The binder covers a patch on a MerR family transcriptional regulator made up of a β-strand, the largely hydrophobic surface beside it, and a rim of loops and helices. It is a 73-residue minibinder that lays its first strand along the target's strand and rests its second helix on the adjoining surface. All structures and binding outcomes here are computational predictions, and none has been measured.

Target sequence: MINNKLTIGQMAKINHTTVSTLRLYERLGLLVPATINPENGYRYYDMEQSAVFHTIQTCTLLGLSLKEIESLVETNSFSMIDKMYHEKLEQVKAQIQQLSLQRHMLCKALNGLERYLSLPPEGTFTLQFLHSEYVYSEPADRDYFHEDFGSYLYGISLLYDHLESIHIPARYQFFTGFTMGMANFLEHRYHASQLEAYVDEIYGERPQVLKRKGRLCFCTYVDDFAKLDGALEAMADHCRKNHLQVDGDLICRLLSNIASDDFRRPQPFLRLQIPVLVEPQQKSVNEQPKGREEEVQ

Starting binder sequence: MSDKFYSLFVTFDPDSDEATIAEAKAYDKDGKEIEEDEEAKEMKELLEKGDKKFDDYFDIIERYVKLLEKKDE

Here is the predicted structure of the unmutated complex.
Amino acid sequence: MINNKLTIGQMAKINHTTVSTLRLYERLGLLVPATINPENGYRYYDMEQSAVFHTIQTCTLLGLSLKEIESLVETNSFSMIDKMYHEKLEQVKAQIQQLSLQRHMLCKALNGLERYLSLPPEGTFTLQFLHSEYVYSEPADRDYFHEDFGSYLYGISLLYDHLESIHIPARYQFFTGFTMGMANFLEHRYHASQLEAYVDEIYGERPQVLKRKGRLCFCTYVDDFAKLDGALEAMADHCRKNHLQVDGDLICRLLSNIASDDFRRPQPFLRLQIPVLVEPQQKSVNEQPKGREEEVQ
Amino acid sequence: MSDKFYSLFVTFDPDSDEATIAEAKAYDKDGKEIEEDEEAKEMKELLEKGDKKFDDYFDIIERYVKLLEKKDE
Repeated sequence: MINNKLTIGQMAKINHTTVSTLRLYERLGLLVPATINPENGYRYYDMEQSAVFHTIQTCTLLGLSLKEIESLVETNSFSMIDKMYHEKLEQVKAQIQQLSLQRHMLCKALNGLERYLSLPPEGTFTLQFLHSEYVYSEPADRDYFHEDFGSYLYGISLLYDHLESIHIPARYQFFTGFTMGMANFLEHRYHASQLEAYVDEIYGERPQVLKRKGRLCFCTYVDDFAKLDGALEAMADHCRKNHLQVDGDLICRLLSNIASDDFRRPQPFLRLQIPVLVEPQQKSVNEQPKGREEEVQ
Repeated sequence: MSDKFYSLFVTFDPDSDEATIAEAKAYDKDGKEIEEDEEAKEMKELLEKGDKKFDDYFDIIERYVKLLEKKDE
């Protein structure tokens, strides 16, 4: 058998690493030269010691710390190695979850910004599919349809305190809104019933968080809380004139809380939204209007 | 959320109920538009055909809403 004595430089080259790394491994006792020349201090490795280097390198690629690798080198037990790999796997799973949350939040922020920049002017009516959301909802402590923006922001600070108390961090600055029961909207009793935060889907298994299904919604927009009553009346008139069938609670959503042309100026931008049914036109024998007929549900 | 999502965005003139702005686009999970999505292209073409009122859009909207609801689950 050929005895290949390798200098530290040759060992580093063959194993695609650095002399610094090999010196570190020597200091830690992970990979020690086979011989050290007493006259010049030169370190010599056997070619077979590349197997130990490859083992250390594999552990590094799996994300083990040098301290964890020291423990593996000192243990001679597959059950201890198995335990350490399972612990590392759980650590990696937690890191993936954290990074997935960050990516999700950035995607939502980019989507919100792009949609905000393309929103129609206030007072415009739209028909829009609004996607499902995860919602934390609580009874409104005041009538937000008849409050100002400052009072709303104070109410939101209390809502965020409640989210923190159930371990949903409010530092994520969730979008928010408030609701009105369908019957109250249709009967012109404009009163807030729920105050809401739209939380990330990672909280979807929490018992306090509900998934609101995506719906086709009739929408309008205002830039001032003082305009909400007029906008609600305009929505109700438009639904009646166009025979839109309302099929759920009205939601007022804060889309932005600062002016688009001055980030220092507080300016709400609110969407009023109400789910509607898309139903075939029905003909009534007892009623013969020309055009679309309203379906009773 | 699914691998992609679709927007449907129709603006109506408050006096005439005619569509003034229409958008039907597909986006990937990162919010980037998928410009070659067949379903979004078909819907956009249908929404842009002719001078249409809300009732004329009814069957088109119903078909697209069912797609959007399925994709949203």

In the starting model, binder Leu8, Val10 and Phe12 form backbone hydrogen bonds with target Phe129, Leu127 and Phe125, respectively. The binder's second helix covers target Leu127, Leu216, Leu244 and Val278 and ends beside Phe129, His131 and Ser132. Each variant is made from, and compared with, the best design so far, called the working design.

## Variant 1: Val10Ala and Glu73Phe

The complex bearing Val10Ala and Glu73Phe is predicted to be looser than the starting complex. Binder Val10 sits in the middle of the paired strand, while the terminal Glu73 only grazes target Lys213. The variant cannot be placed reliably on the target, so its contacts are unknown. Alanine favors strands less than valine does and may weaken the pairing, but the two substitutions cannot be judged separately. Neither is kept.

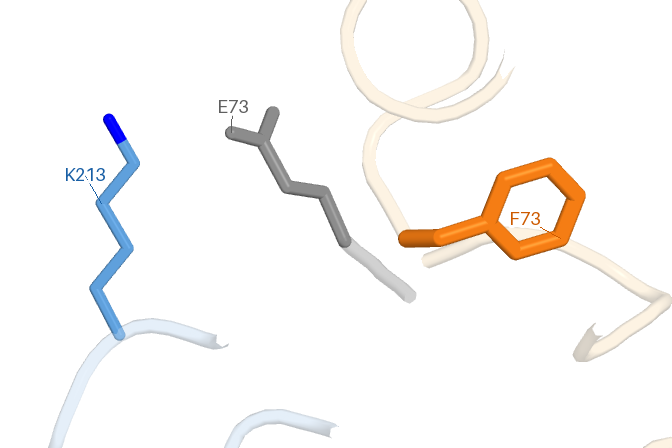
Glu73Phe is shown near target Lys213, with the old side chain in gray, the new one in orange and the target residue in blue. Dashes in these pictures mark polar contacts in a single prediction; the description keeps to bonds found in a majority of the models.

## Variant 2: Phe9Tyr

As for Phe9Tyr, the binder is expected to bind about as well as before. At this position on the first strand, either ring lies against target Pro120, Thr126 and Gln128. The added hydroxyl finds no hydrogen-bond partner on the target, which may be why it makes little difference. The starting sequence remains the working design.

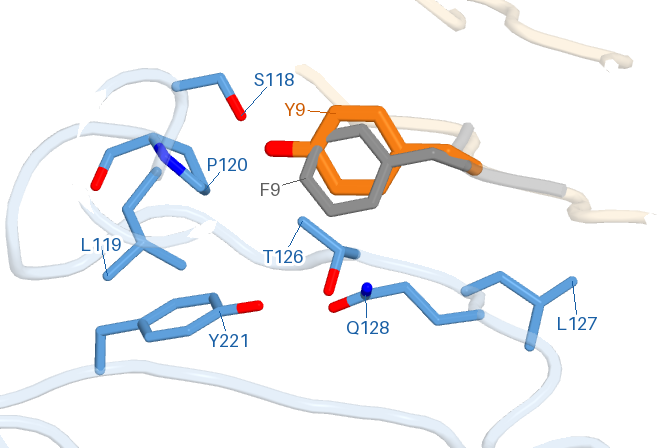
Phe9Tyr is shown with target residues including Pro120, Thr126 and Gln128.

## Variant 3: Phe5Lys and Phe9Arg

With Phe5Lys and Phe9Arg, the binder is predicted to hold the target far more firmly. Early in the first strand, Phe5 rests against target His131, which Lys5 hardly reaches. Binder Arg9 keeps the old ring's contacts with target Pro120, Thr126 and Gln128 and adds a hydrogen bond to the backbone of Ser118.

Arginine can pack with its long stem while donating hydrogen bonds from its tip. That makes it a plausible source of the gain, although a contribution from Lys5 cannot be excluded. Both substitutions enter the working design.

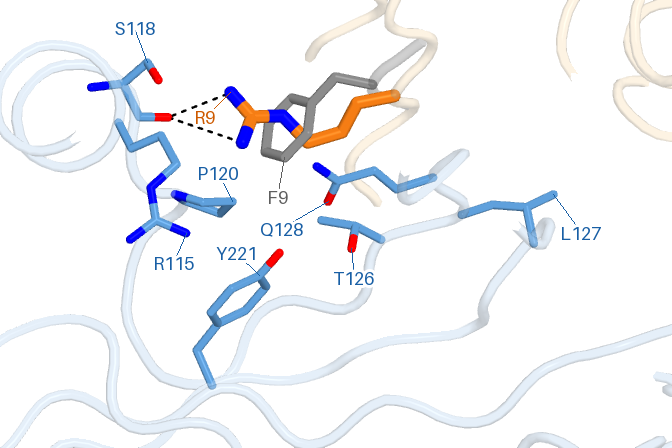
Phe9Arg is shown with target residues including Ser118, Pro120, Thr126 and Gln128.

## Variant 4: Glu33Asp and Asp72Ala

The computed outcome of Glu33Asp with Asp72Ala is a large loss of binding. Binder Glu33 lies in a loop near the similarly charged target Glu114, and aspartate retains that charge. Binder Asp72, at the end of the second helix, touches target Phe129 and hydrogen-bonds to His131, Ser132 and the backbone of Gly214.

Alanine's side chain cannot form such bonds, so Asp72Ala is the likelier cause. This remains an inference, since two residues change and the variant yields no dependable model of the complex. Both substitutions are dropped.

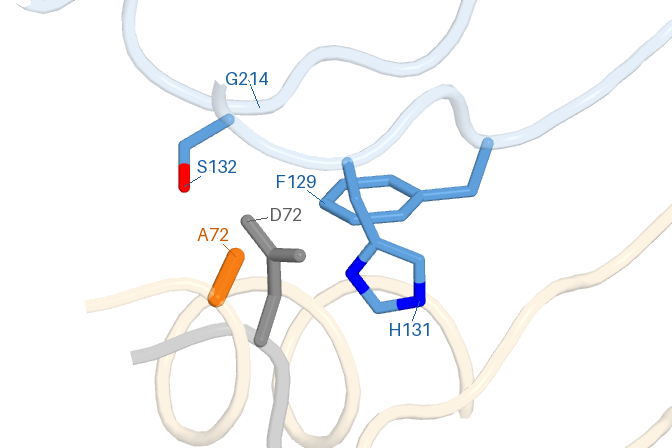
Asp72Ala is shown with target Phe129, His131, Ser132 and Gly214.

## Variant 5: Leu67Phe

When binding is modelled for Leu67Phe, the result is a gain over the working design. Neither side chain at this second-helix position makes lasting contact with the target, and binder Asp72 even loses its hydrogen bond to target His131. The contacts do not explain the gain, though a larger residue might improve packing within the binder. Phe67 is carried forward.

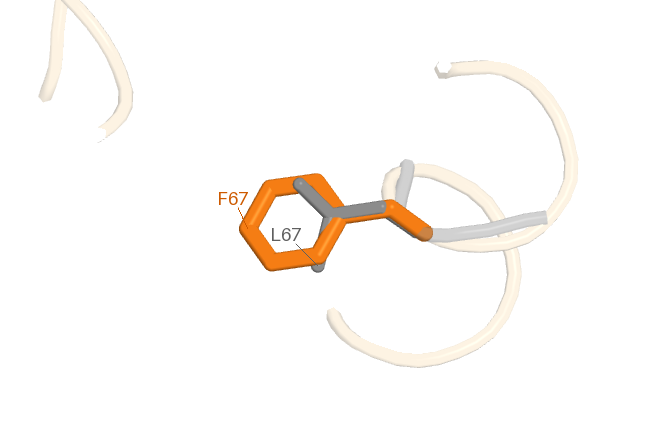
Leu67Phe is shown with no target residue close enough to draw.

## Variant 6: Asp17His

Compared with the working design, the binder carrying Asp17His shows a loss of predicted affinity. From a binder loop, Asp17 hydrogen-bonds to target His238 and Asn242, whereas histidine only brushes them. Binder Arg9 also loses contact with target Pro120, while the like-charge pairing of binder Glu33 with target Glu114 disappears. A compact carboxylate probably suits the hydrogen-bond donors on this target helix better than a ring does. Asp17 stays.

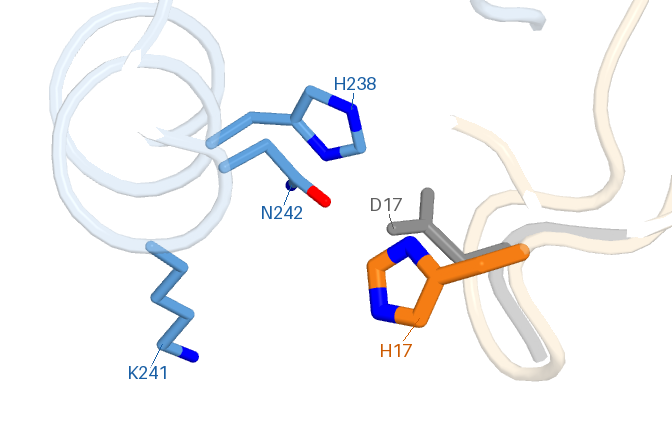
Asp17His is shown with target His238, Lys241 and Asn242.

## Variant 7: Leu68Phe

The complex formed with Leu68Phe is predicted to be looser than that of the working design. Both side chains reach from the second helix to target Phe129. Elsewhere, binder Phe58 gains contact with target Leu216, and binder Asp72 recovers its bond to target His131, so the contacts give no clear reason for the loss. A rigid ring may simply fit here less comfortably. Leu68 is retained.

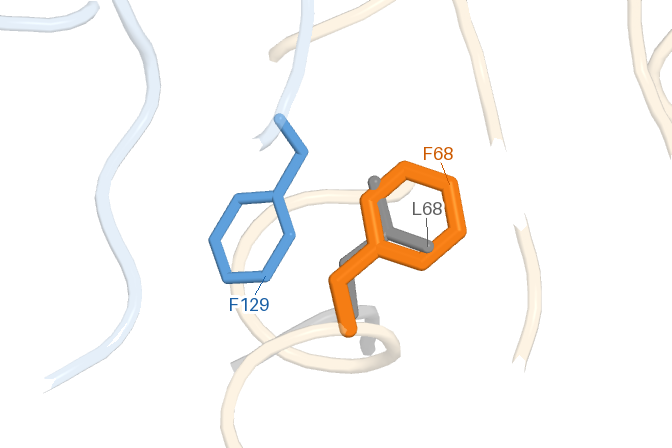
Leu68Phe is shown beside target Phe129.

## Variant 8: Phe12Leu

As for Phe12Leu, the binder ends up with weaker predicted binding. Leucine preserves both the backbone hydrogen bond and the packing between this strand position and target Phe125. The losses appear elsewhere: binder Thr11 leaves target Thr124, and binder Phe54 leaves target Phe218 and His238. The larger ring may therefore help hold other interface residues in place. Phe12 stays.

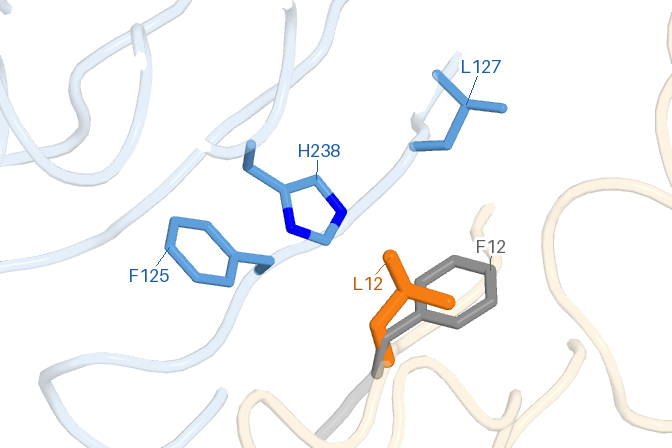
Phe12Leu is shown with target Phe125, Leu127 and His238.

## Variant 9: Phe58Ile

With Phe58Ile, the binder is expected to hold the target about as firmly as before. From the second helix, Phe58 spans target Leu127, Leu244 and Val278, while the shorter isoleucine reaches only Val278. Binder Phe12 picks up contact with target Leu127, perhaps compensating by keeping that hydrophobic spot covered. The substitution is not adopted.

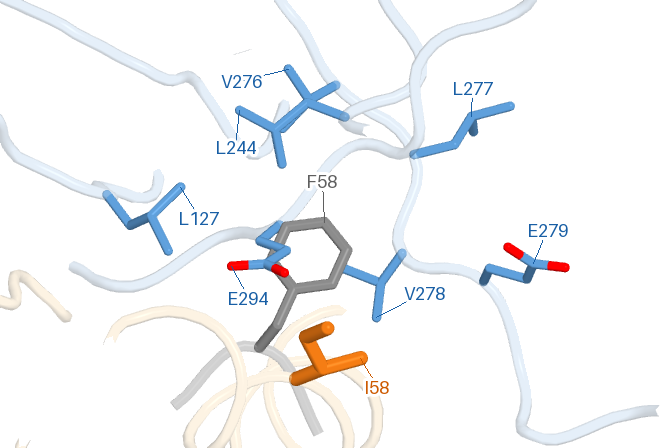
Phe58Ile is shown with target residues including Leu127, Leu244 and Val278.

## Variant 10: Glu69Asn

The predicted outcome of Glu69Asn is a loss of binding. Either residue touches target Phe129 from late in the second helix. However, binder Asp72 loses its bond to the backbone of target Gly214 and binder Thr11 loses target Thr124, although binder Phe58 gains target Leu216. Asparagine is shorter than glutamate and less favorable in helices, so it may unsettle this helix end. Glu69 remains.

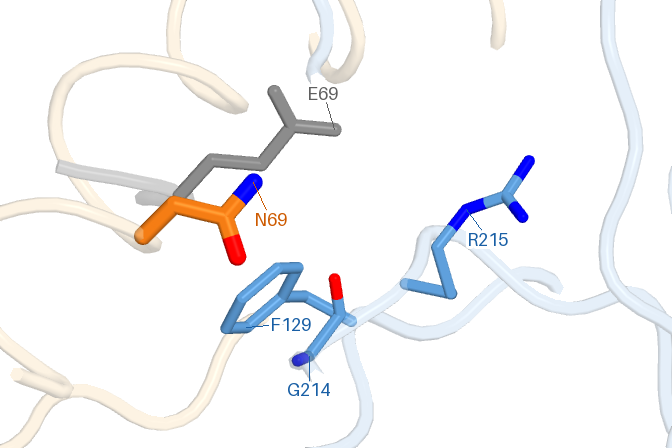
Glu69Asn is shown with target Phe129, Gly214 and Arg215.

## Variant 11: Glu62Arg

When binding is computed for Glu62Arg, the result is a gain over the working design. Both side chains lie against target Val278 from the middle of the second helix. New packing appears between binder Asp17 and target His238, and between binder Phe58 and target Leu216. A positive charge may also suit the neighborhood of target Glu279, although no salt bridge is seen. Arg62 joins the working design.

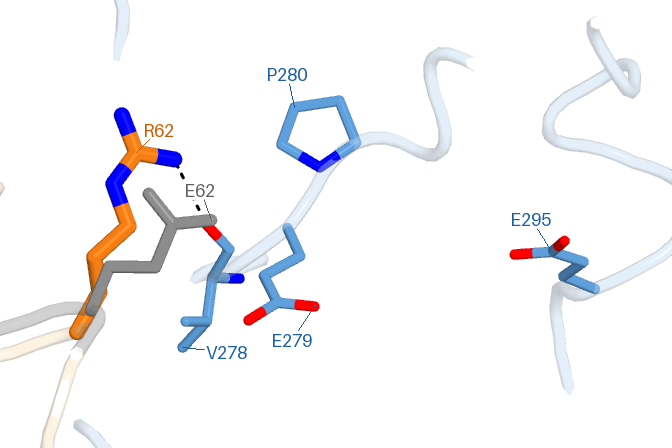
Glu62Arg is shown with target Val278, Glu279, Pro280 and Glu295.

## Variant 12: Tyr6Gln

Relative to the working design, the binder carrying Tyr6Gln shows a large drop in predicted affinity. In the first strand, the backbone of Tyr6 hydrogen-bonds to target His131; Gln6 instead touches target Phe129, and the binder shifts position. Binder Asp17 loses target His238 and binder Phe54 loses target Phe218. New contacts, from binder Phe12 to target Phe218 and from binder Phe58 to target Glu279 and Pro280, apparently do not compensate. Tyrosine may help seat the strand, and it is kept.

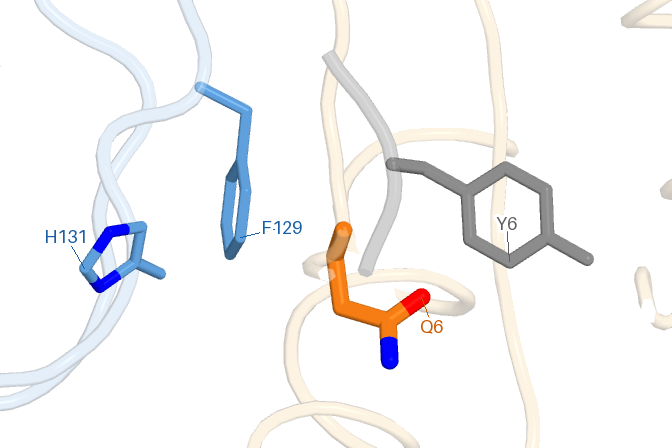
Tyr6Gln is shown with target Phe129 and His131.

## Variant 13: Leu68Tyr

The complex bearing Leu68Tyr is predicted to be far looser than that of the working design. Tyrosine touches target Phe129 just as leucine does, so the contacts leave the loss unexplained. Taken with Leu68Phe, the result suggests that this helix position accommodates aromatic rings poorly. Leu68 again stays.

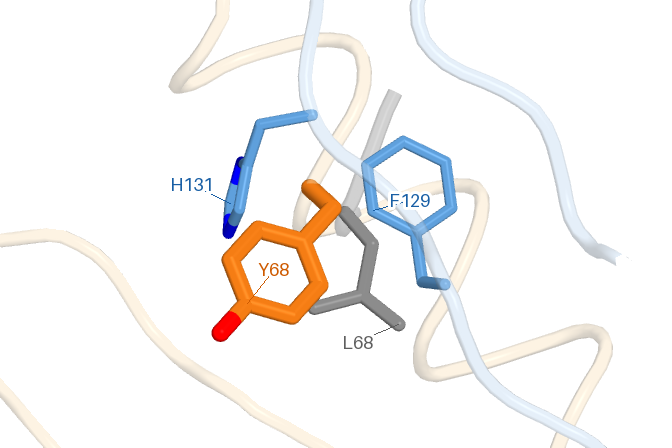
Leu68Tyr is shown with target Phe129 and His131.

## Variant 14: Tyr6Arg

As for Tyr6Arg, the modelled binder ends up binding much worse. Its backbone bond to target His131 survives, but binder Asp17 and Phe54 both lose packing against target His238, and Phe54 also loses target Phe218. Glutamine and arginine thus disturb the same part of the interface, suggesting that the tyrosine ring supports the binder's overall fit in a way these flexible polar chains do not. Tyr6 is retained.

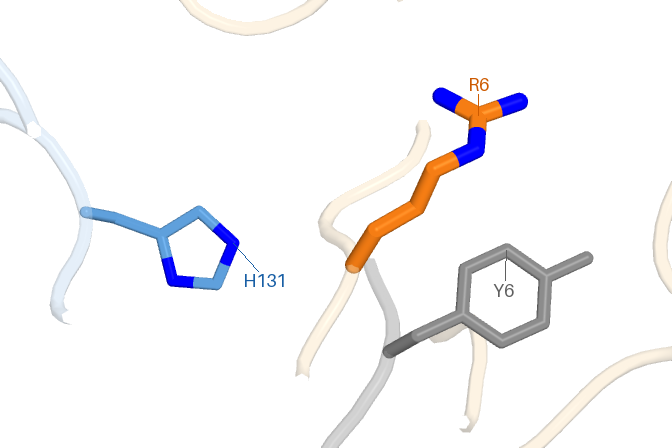
Tyr6Arg is shown beside target His131.

## Variant 15: Arg9Asn

With Arg9Asn, the binder is predicted to hold the target far less firmly. Arg9 reaches target Ser118, Pro120, Thr126 and Gln128, but asparagine keeps only Gln128. The binder moves, so that its Asp17 and Phe54 lose packing against target His238 and its Phe58 leaves target Leu127, while its Arg62 gains target Pro280. Phenylalanine, tyrosine and arginine all span this site, so asparagine is probably too short. Arg9 stays.

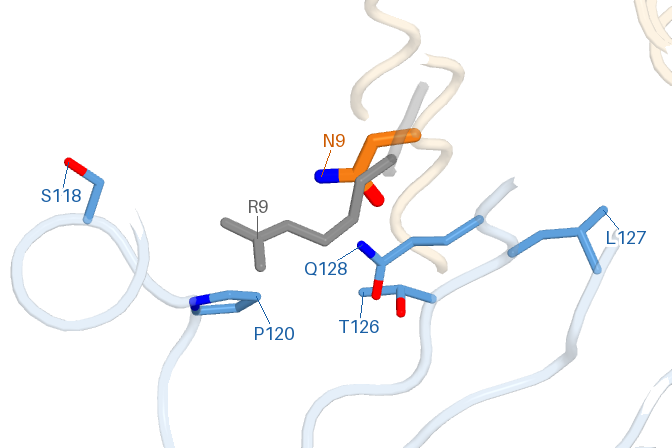
Arg9Asn is shown with target residues including Ser118, Pro120, Thr126 and Gln128.

## Variant 16: Tyr57Gln

The computed outcome of Tyr57Gln is a gain in binding. Neither residue at this second-helix position consistently touches the target, so direct contacts offer no explanation. Glutamine is generally comfortable in helices and might steady the binder's own structure. Gln57 is carried forward.

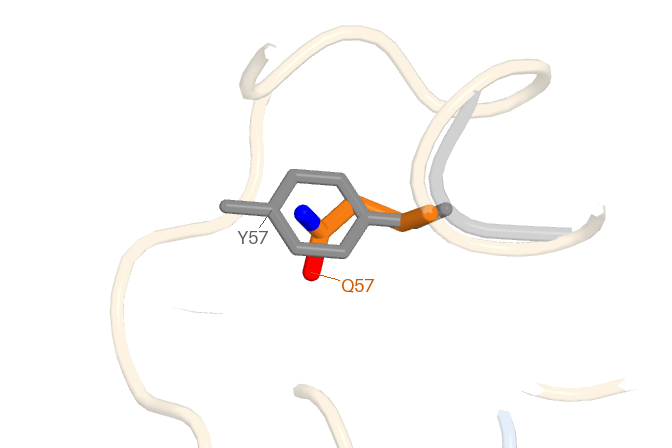
Tyr57Gln is shown with no target residue near enough to draw.

## The final design and its interface

The best design overall carries Phe5Lys, Phe9Arg, Tyr57Gln, Glu62Arg and Leu67Phe, and is predicted to bind far better than the starting binder, with a confidently modelled interface.

Final binder sequence: MSDKKYSLRVTFDPDSDEATIAEAKAYDKDGKEIEEDEEAKEMKELLEKGDKKFDDQFDIIRRYVKFLEKKDE

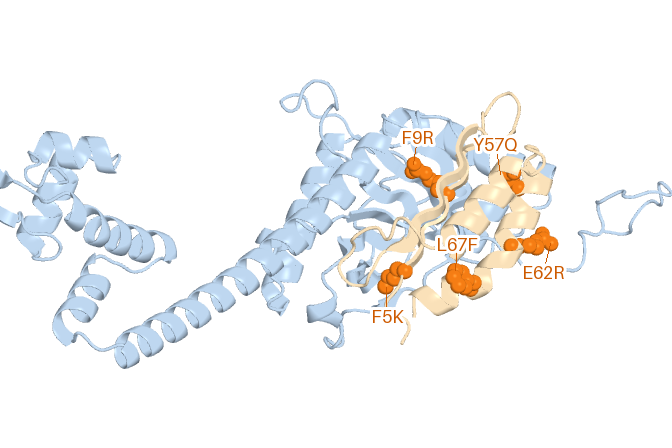
The whole final complex is shown with the target in pale blue, the binder in pale orange and the side chains that differ from the start as orange spheres.

The predictions favor a binder that pairs its Leu8, Val10 and Phe12 backbone with the target strand and covers the neighboring surface with hydrophobic helix residues. Binder Phe54, Phe58, Ile61 and Val65 together lie over target Leu127, Leu216, Phe218, Leu244 and Val278, and isoleucine is tolerated at position 58. Along the binder strand, the preference is for aromatic residues at 6 and 12 and a long side chain at 9, with arginine, introduced alongside Lys5, reaching target Ser118.

Around the rim, the predictions favor hydrogen-bonding side chains: binder Asp17 for target His238 and Asn242, binder Arg62 for the backbone of target Val278, and probably binder Asp72 for target Ser132. Binder Leu68 and Glu69 are preferred beside target Phe129, while binder Gln57 and Phe67 appear to help indirectly. The binder changes to avoid, according to these predictions, are flexible polar residues at 6, shorter side chains at 9, 12 or 69, histidine at 17, aromatic rings at 68 and, less certainly, alanine at 10 or 72.